Designing an antibody Fv against an Anaeromicrobium spore coat protein

How does a binder grip a helical surface crowded with charged and polar side chains? This site on the Anaeromicrobium spore coat protein mixes acids, bases and amides with a few hydrophobic residues, and any polar group buried there needs a partner to replace the water it loses. All structures and binding effects described here are computed predictions, and none has been measured.

Target sequence: MDHAYKNAKTQIMMYAFLDESRKKEELLINKIQLYVSFIKEKEVKSYLKQMIKTSREHINLCTDMMIKLNLE

Starting Fv: VH: QVQLQQSGAELVKPGASVKLSCTPSGFTYTNYLIQWVKQRPEQGLEWIGRINMGNGGTKYDPKFQGKATITADTSSNTAYLQLSSLTSEDTAVYYCASADDSGYLATVFAYWGQGTTVTVSS VL: DIEMTQSPSSLGVSVGEKVTMSCKSSQNLQPTPYSVDRLAWYQQKPGQSPKLLIYWASNRYSGVPDRFTGTGSGTDFTLTISSVKAEDLAVYYCQQGVSAPLTFGAGTKLELK

The predicted pose of the binder on its target:
Amino acid sequence: MDHAYKNAKTQIMMYAFLDESRKKEELLINKIQLYVSFIKEKEVKSYLKQMIKTSREHINLCTDMMIKLNLE
Amino acid sequence: QVQLQQSGAELVKPGASVKLSCTPSGFTYTNYLIQWVKQRPEQGLEWIGRINMGNGGTKYDPKFQGKATITADTSSNTAYLQLSSLTSEDTAVYYCASADDSGYLATVFAYWGQGTTVTVSS
Amino acid sequence: DIEMTQSPSSLGVSVGEKVTMSCKSSQNLQPTPYSVDRLAWYQQKPGQSPKLLIYWASNRYSGVPDRFTGTGSGTDFTLTISSVKAEDLAVYYCQQGVSAPLTFGAGTKLELK
Repeated sequence: MDHAYKNAKTQIMMYAFLDESRKKEELLINKIQLYVSFIKEKEVKSYLKQMIKTSREHINLCTDMMIKLNLE
Repeated sequence: QVQLQQSGAELVKPGASVKLSCTPSGFTYTNYLIQWVKQRPEQGLEWIGRINMGNGGTKYDPKFQGKATITADTSSNTAYLQLSSLTSEDTAVYYCASADDSGYLATVFAYWGQGTTVTVSS
Repeated sequence: DIEMTQSPSSLGVSVGEKVTMSCKSSQNLQPTPYSVDRLAWYQQKPGQSPKLLIYWASNRYSGVPDRFTGTGSGTDFTLTISSVKAEDLAVYYCQQGVSAPLTFGAGTKLELK
């Protein structure tokens, strides 16, 4: 197998995985934001805020990895 | 703890080339970036480009294409910045910099070398 | 290229004063509504390398004193020092991390009156 072909295939797969992972996190954030205004319990709201924060951090991890690997 | 050790000051003639080195230590992973930054007095900080120390991939500011060449030697774990066809505009302090050891913050310069002064003198 | 504009270019202060300085970008530094603002602040003292203070517009890097606060989003950002110490006299640079080439502002020099 040609090394150039194998490297190109690997880069396409890494891009697809990282980009899809970001999009899944964005969907989760949208779902939480849609429902959070209907929740009055402070502890539950705090958990949802933390989930949003974690999802934003994951999105930035994916972006930083794509930058490091020249996949942008 | 990450440290970036740079080579010593250079006094060079116009038209010559110079090769600066940056030797990282303390990283716990291999796919990290070494970034190069130029600082002239009164002109602030200019990003030149970067290299991935694990795979050798580079990216440059177009302004420095043809002037700067960034390489790495895996056997010595050293990144290099070569500057060609030197002019007085190349007189500056050159820094290498990197993200922190977490592997995140790829475009944030958490660690800096001590800088290498290049003086181009006729 | 994303242009970074800092103001003022220099600022005279007394120890204990509150100081603010501005950084504006020519483009939005939040790539999507779901990401952080990719803006960093650095401190550079004479004869020294720059030192990271703030990343993602508002996060203090490890070891940075509480008196340093980054605020702002989008294209407008502010670095605030709540009570200036003598050791804070330096040039402060902002830097965008959204797209290559990575670019810095021209700096704000903080001086004693």

Numbering is sequential along each chain and follows no antibody scheme. Binder residues are marked VH or VL, and unmarked residues belong to the target. Each variant is made from, and compared with, the working design, meaning the best so far.

Q: VH L33 packs against K68, and VH T58 grazes N70. Are VH L33E and VH T58P together expected to enhance or reduce affinity?

A: They are expected to reduce it greatly and are dropped. The variant cannot be placed reliably on the target. Glutamate might seem a natural partner for lysine, but lost nonpolar packing, a backbone constrained by proline, or both may outweigh the attraction.

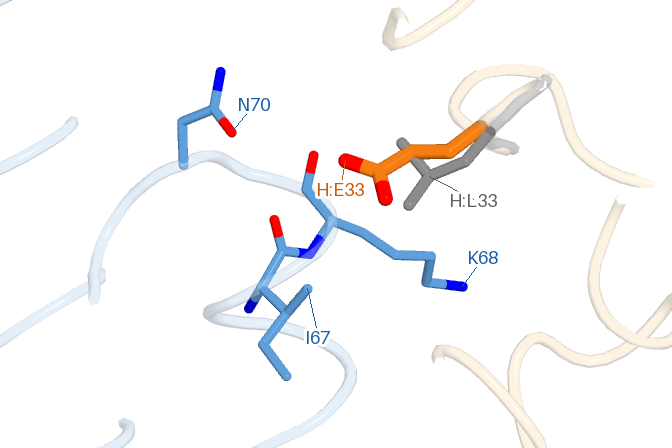
VH L33E is overlaid on the earlier pose near I67, K68 and N70, with the old side chain gray, the new one orange and target residues blue. Throughout, dashed lines are the polar contacts of just the one model drawn; the discussion ignores those that don't recur across predictions.

Q: VL R38 forms a salt bridge with D64, and VL W56 rests on N60. Does VL R38Y with VL W56F give better predicted affinity than the working design has?

A: No, predicted affinity is far poorer, and the pair is discarded. No dependable binding geometry emerges. Removing a charge pair while shrinking an aromatic ring may take away too much support, though the effects cannot be separated here.

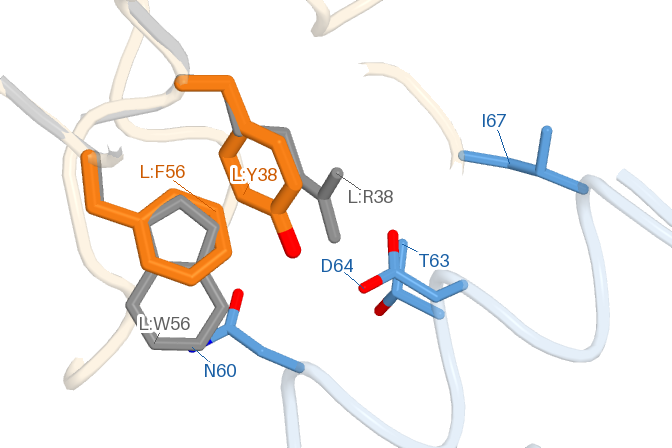
VL R38Y and VL W56F are overlaid on the earlier pose near N60, T63, D64 and I67.

Q: VL P31 makes no consistent target contact. Is the binder improved by VL P31R?

A: It appears not; predicted binding hardly changes, so proline stays. The arginine lies against T63 and pairs with E72, while VL P33 gains a backbone hydrogen bond to R56 and VL R38 bonds to the backbone of N60. The cost of ordering a flexible arginine may offset these gains.

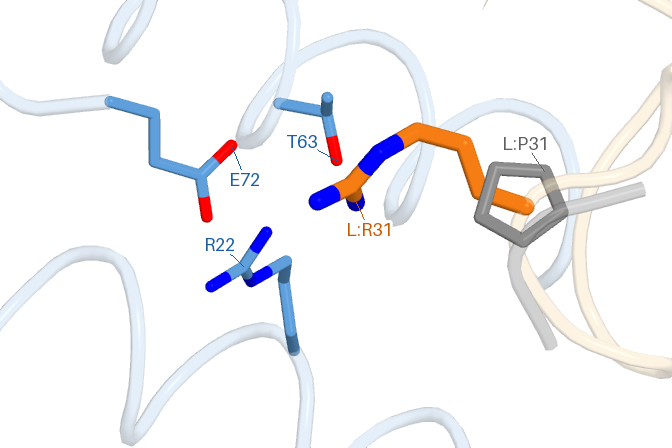
VL P31R is shown with R22, T63 and E72.

Q: VH G57 has no lasting contact, and VL S35 brushes N60. How would you categorise VH G57N with VL S35G: enhancing, reducing or neutral?

A: The pair is predicted to be affinity-neutral and is not kept. The asparagine only skims N70, and the glycine R56. VL P33 gains a backbone bond to R56 and VL W56 meets E57, apparently with little net benefit.

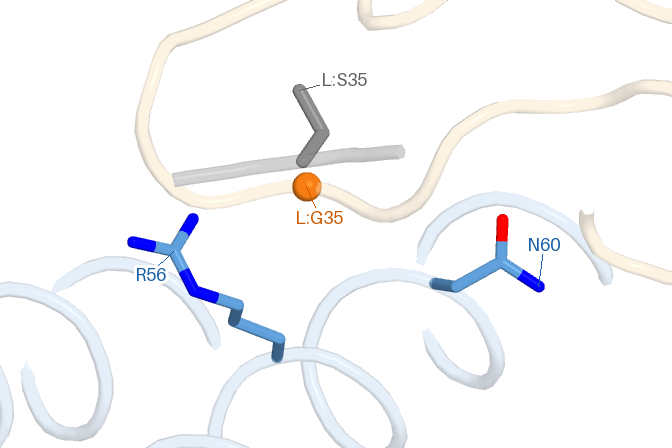
VL S35G is shown with R56 and N60.

Q: VH T107 sits against I67, while VH G57 has no regular partner. Suppose VH G57Y and VH T107L are introduced. What happens to binding?

A: Little change is predicted, and neither is kept. Tyrosine packs against N70, leucine maintains the I67 contact, and VL W56 reaches E57. However, VH A106 leaves I67, so the gains and loss may cancel.

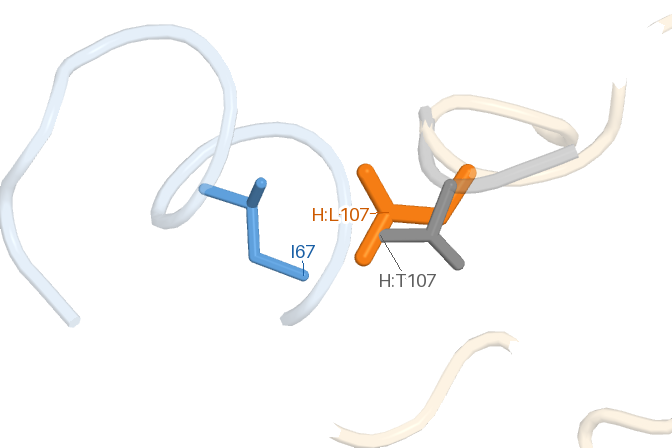
VH T107L is shown with I67.

Q: VH L33 lies against K68, and VH G57 remains unengaged. Are VH L33N and VH G57K expected to enhance or reduce affinity?

A: They are expected to reduce it and are dropped. The bound arrangement is uncertain. Both variants with a polar replacement for VH L33 fare worse, suggesting that leucine suits the hydrocarbon stem of K68, although each carries a second change.

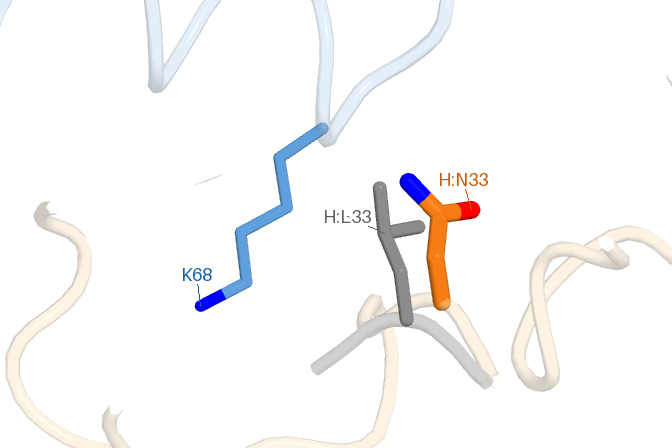
VH L33N is shown with K68.

Q: VL V36 packs against N60, and VL P31 lacks a stable contact. Does VL P31R with VL V36L give better predicted affinity?

A: Yes, predicted affinity is better, and both enter the working design. Leucine packs against R56 and E57 and makes a backbone hydrogen bond to N60. Arginine again meets T63 and E72, despite the like charge of nearby R22. The extra bonds from VL P33 and VL R38 return and VL W56 reaches E57, while VH L105 loses its backbone bond to D64. Since VL P31R alone is neutral, leucine's longer reach probably makes the difference, perhaps in concert with the arginine.

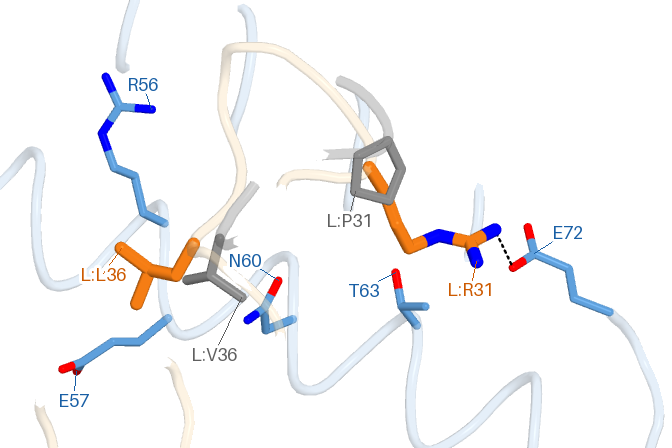
VL V36L and VL P31R are shown with R56, E57, N60, T63 and E72.

Q: VH A106 nestles against D64, I67 and K68, with a backbone bond to D64. VL W56 covers E57, N60 and L61. Is the binder improved by VH A106Y with VL W56Q?

A: It appears not; predicted binding worsens sharply, and both are rejected. No trustworthy placement is found. Tyrosine may overcrowd the alanine's space, and glutamine lacks tryptophan's broad packing face; either could be responsible.

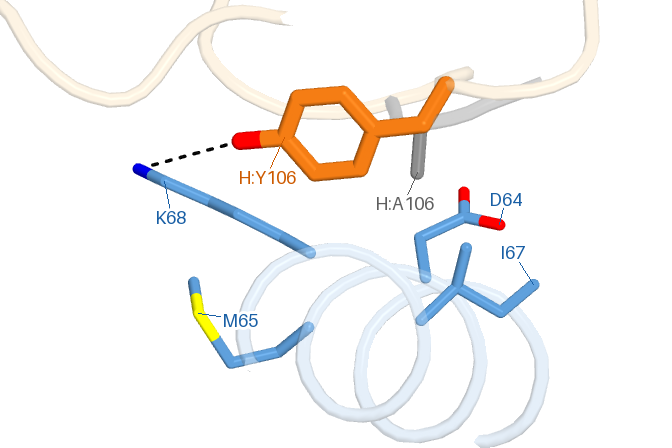
VH A106Y is shown with D64, M65, I67 and K68.

Q: VH L105 only skims L61, D64 and K68. Is VH L105R best classed as enhancing, reducing or neutral?

A: It is computed to be affinity-neutral, so leucine stays. Arginine makes only glancing contact with L61 and D64, and VH A106 loses its packing with I67. An opposite charge that is merely nearby seems to add little.

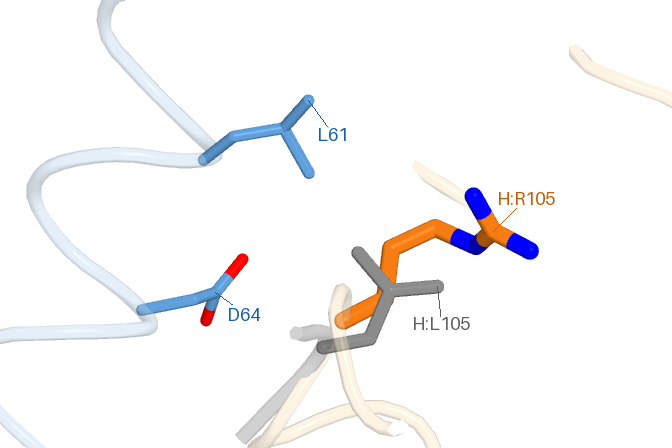
VH L105R is shown with L61 and D64.

Q: VL R38 forms a salt bridge with D64 and bonds to the backbone of N60. Suppose VL R38Y is introduced alone. What happens to binding?

A: Predicted binding stays about the same, and arginine is retained. Tyrosine keeps the N60 bond, packs against that residue and hydrogen-bonds to D64. Elsewhere, VH A106 leaves K68, VH T107 leaves I67, and VL R31 is no longer close to R22. In this setting, a neutral hydrogen-bond donor can apparently stand in for the charge.

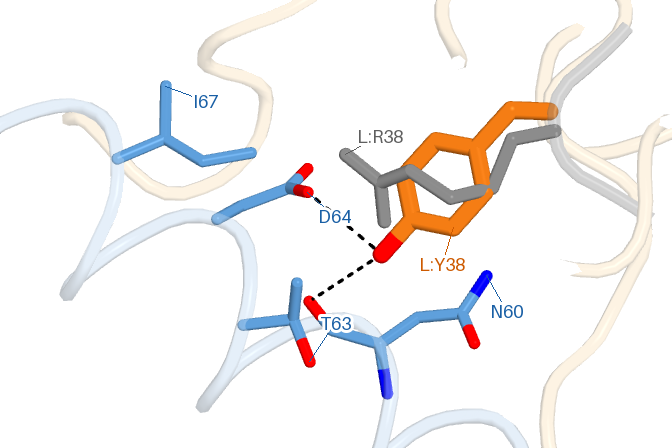
VL R38Y is shown with N60, T63, D64 and I67.

Q: VH A106 fits against D64, I67 and K68. Is VH A106K expected to enhance or reduce affinity?

A: It is expected to reduce it greatly, so alanine stays. Lysine forms a salt bridge with D64, bonds to N60 and packs against T63 and I67, but the Fv now sits differently. The long side chain probably cannot fit the original arrangement, and its new contacts do not compensate.

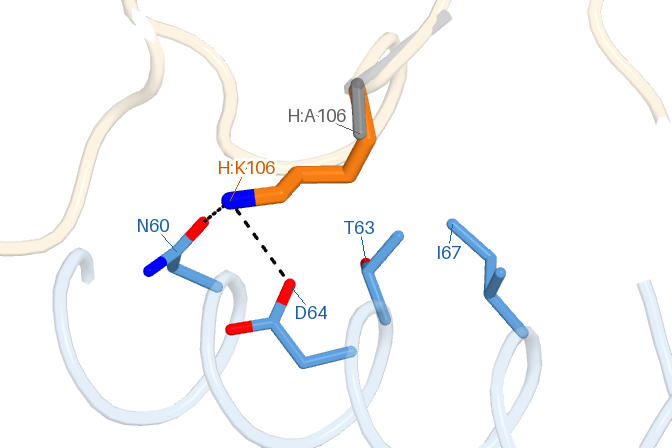
VH A106K is shown with N60, T63, D64 and I67, with the old binder overlaid on the new pose.

Q: VL D37 makes marginal contact with N60. Does VL D37A give better predicted affinity than the working design has?

A: Yes, predicted affinity is better, and the change is carried forward. Alanine has no consistent target contact, so contacts do not explain the gain. Removing a negative charge near a surface bearing E57 and D64 may ease repulsion.

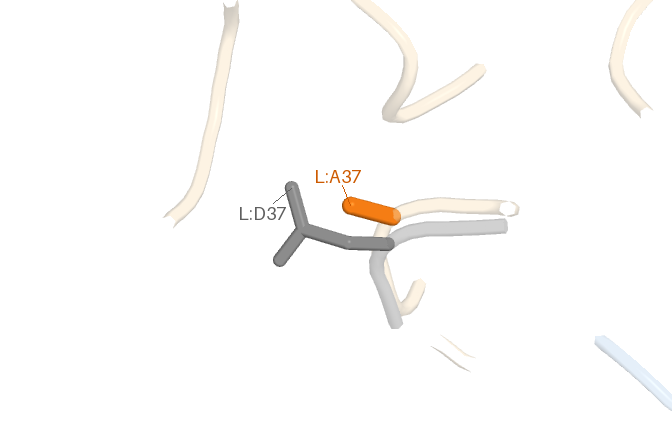
VL D37A is shown with no target residue close enough to draw.

Q: VL N59 hydrogen-bonds to E57. Is the binder improved by VL N59S?

A: It appears not; predicted binding is essentially unchanged, and asparagine stays. The shorter serine makes no lasting contact, suggesting that this bond is worth little more than bonding to water.

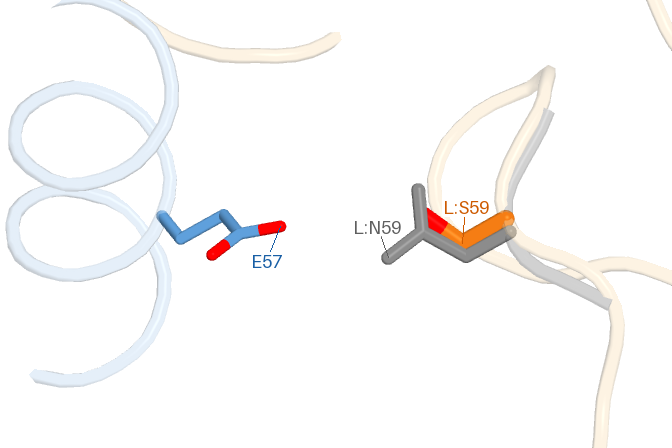
VL N59S is shown with E57.

Q: VL R31 touches T63 and pairs with E72 near R22, while VL R38 engages N60 and D64. How would you categorise VL R31G with VL R38A?

A: The pair is predicted to be strongly affinity-reducing and is discarded. The complex cannot be modelled with confidence. Neither small residue can replace a salt bridge or offer a side-chain hydrogen bond, which plausibly explains the loss, though each one's share is unknown.

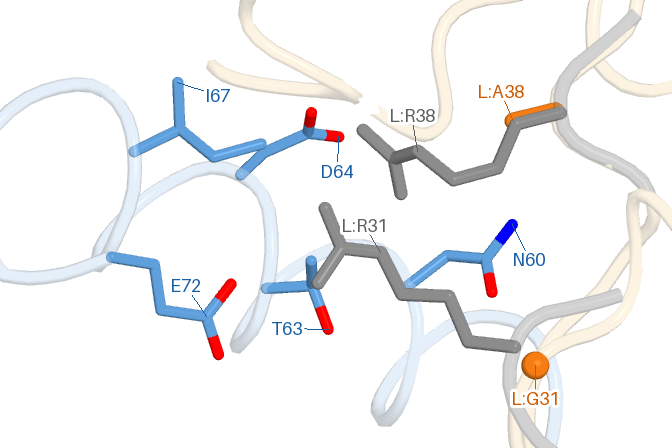
VL R38A and VL R31G are overlaid on the earlier pose near N60, T63, D64 and E72.

Q: VH L105 grazes D64. VL Y34 packs against E26, I29 and N30, with a hydrogen bond to N30 and a backbone bond to R56. Suppose VH L105R and VL Y34R are introduced. What happens to binding?

A: It is predicted to improve, and both join the working design. VL R34 keeps tyrosine's contacts, apart from packing against N30, and adds a backbone bond to E26. VH R105 makes a backbone bond to D64. VL T32 gains packing and a hydrogen bond with E26, and VL S35 replaces VL P33 in bonding to R56, while VH A106 leaves I67 and VL N59 loses its E57 bond. Given the earlier neutral result for VH L105R, a better fit of the VL loop around acidic E26 is the likelier cause, but VL Y34R is not tested alone.

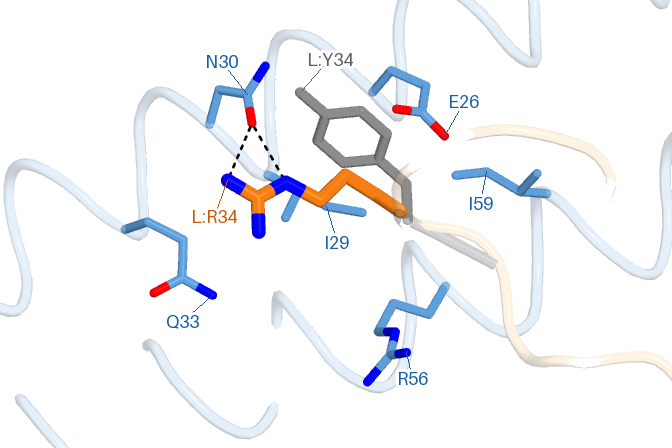
VL Y34R is shown with E26, I29, N30 and R56.

Q: VL T32 packs among R22, E26 and I59 and hydrogen-bonds to E26. Is VL T32N expected to enhance or reduce affinity?

A: It is expected to reduce it greatly, so threonine stays. Asparagine keeps the hydrogen bond but loses the packing. VL R34 also loses its backbone bond to E26, VL S35 leaves I59 and VL R38 leaves T63, although VL P33 regains its R56 bond. Threonine's branched shape and methyl group probably help seat the whole loop.

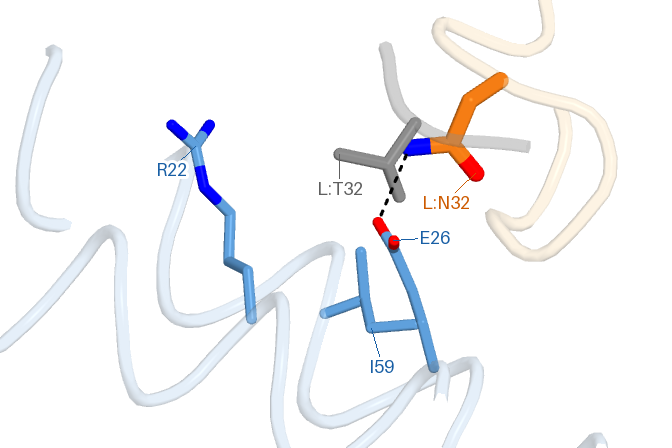
VL T32N is shown with R22, E26 and I59.

Q: VL T32 contacts R22, E26 and I59, while VL N59 now just brushes E57. Does VL T32N with VL N59Q give better predicted affinity?

A: No, predicted affinity is far poorer, and neither is kept. Glutamine merely skims K53 and E57. VL N32 again retains only the E26 hydrogen bond, and VL R34 loses its backbone bond there. Removing threonine seems sufficient to explain the result.

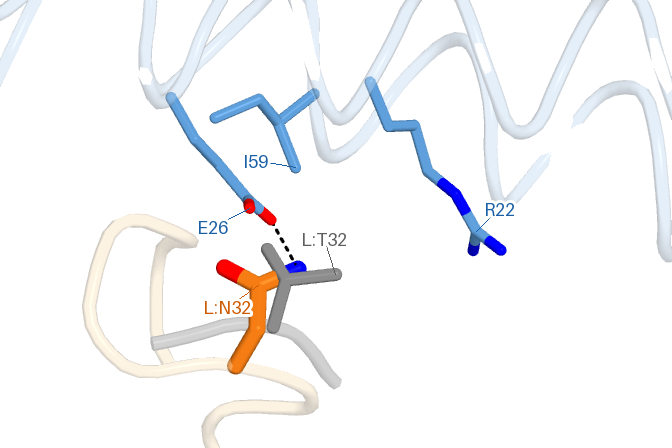
VL T32N is shown in this variant beside R22, E26 and I59.

Q: VL A37 has no regular target contact, and VL N59 lightly touches E57. Is the binder improved by VL A37G with VL N59Q?

A: It appears not; predicted binding is far worse, and both are dropped. Glutamine packs against K53 and E57, and VL R34 against N30, but K68 loses its packing with VH L33 and its bonds with VH N52 and VH G103. Glycine may loosen the loop, or glutamine may tilt the Fv away from K68.

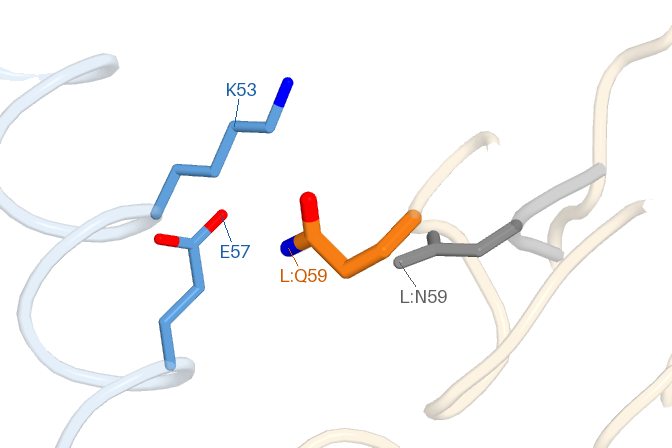
VL N59Q is shown with K53 and E57.

The best design overall carries VH L105R, VL P31R, VL Y34R, VL V36L and VL D37A. It is predicted to bind far better than the starting Fv, and its interface is modelled with confidence.

Final Fv: VH: QVQLQQSGAELVKPGASVKLSCTPSGFTYTNYLIQWVKQRPEQGLEWIGRINMGNGGTKYDPKFQGKATITADTSSNTAYLQLSSLTSEDTAVYYCASADDSGYRATVFAYWGQGTTVTVSS VL: DIEMTQSPSSLGVSVGEKVTMSCKSSQNLQRTPRSLARLAWYQQKPGQSPKLLIYWASNRYSGVPDRFTGTGSGTDFTLTISSVKAEDLAVYYCQQGVSAPLTFGAGTKLELK

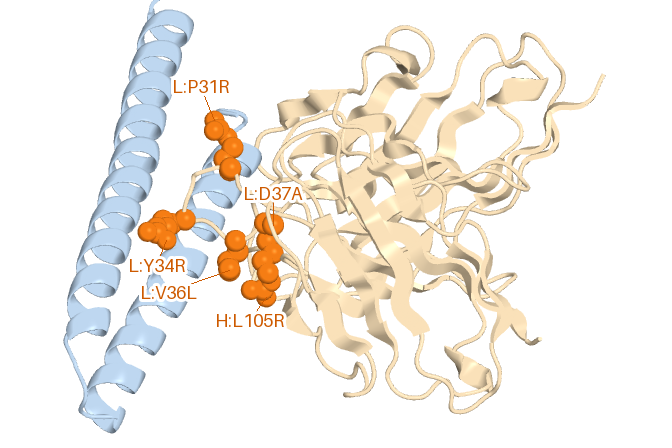
The whole final complex is shown with the target pale blue, the binder pale orange and side chains that differ from the start as orange spheres.

The predictions favor a binder whose first VL loop fits closely against the helices. That means threonine at VL 32 for both packing and hydrogen bonding, probably arginine at VL 34 beside E26, leucine at VL 36 against R56 and E57, and alanine in place of aspartate at VL 37. VL 38 appears to need a hydrogen-bond donor for D64, either arginine or tyrosine, while VL W56 supplies a broad face over E57, N60 and L61. The salt bridge from VL R31 adds little alone.

On the VH side, the predictions favor a small residue at VH 106 and an intact grip on K68 through nonpolar VH L33 and the bonds of VH N52 and VH G103. They disfavor bulk at VH 106 and asparagine at VL 32. With less certainty about the individual changes, they also warn against polar residues at VH 33, replacing VL W56, glycine at VL 37, and stripping the side chains from VL 31 and VL 38 together.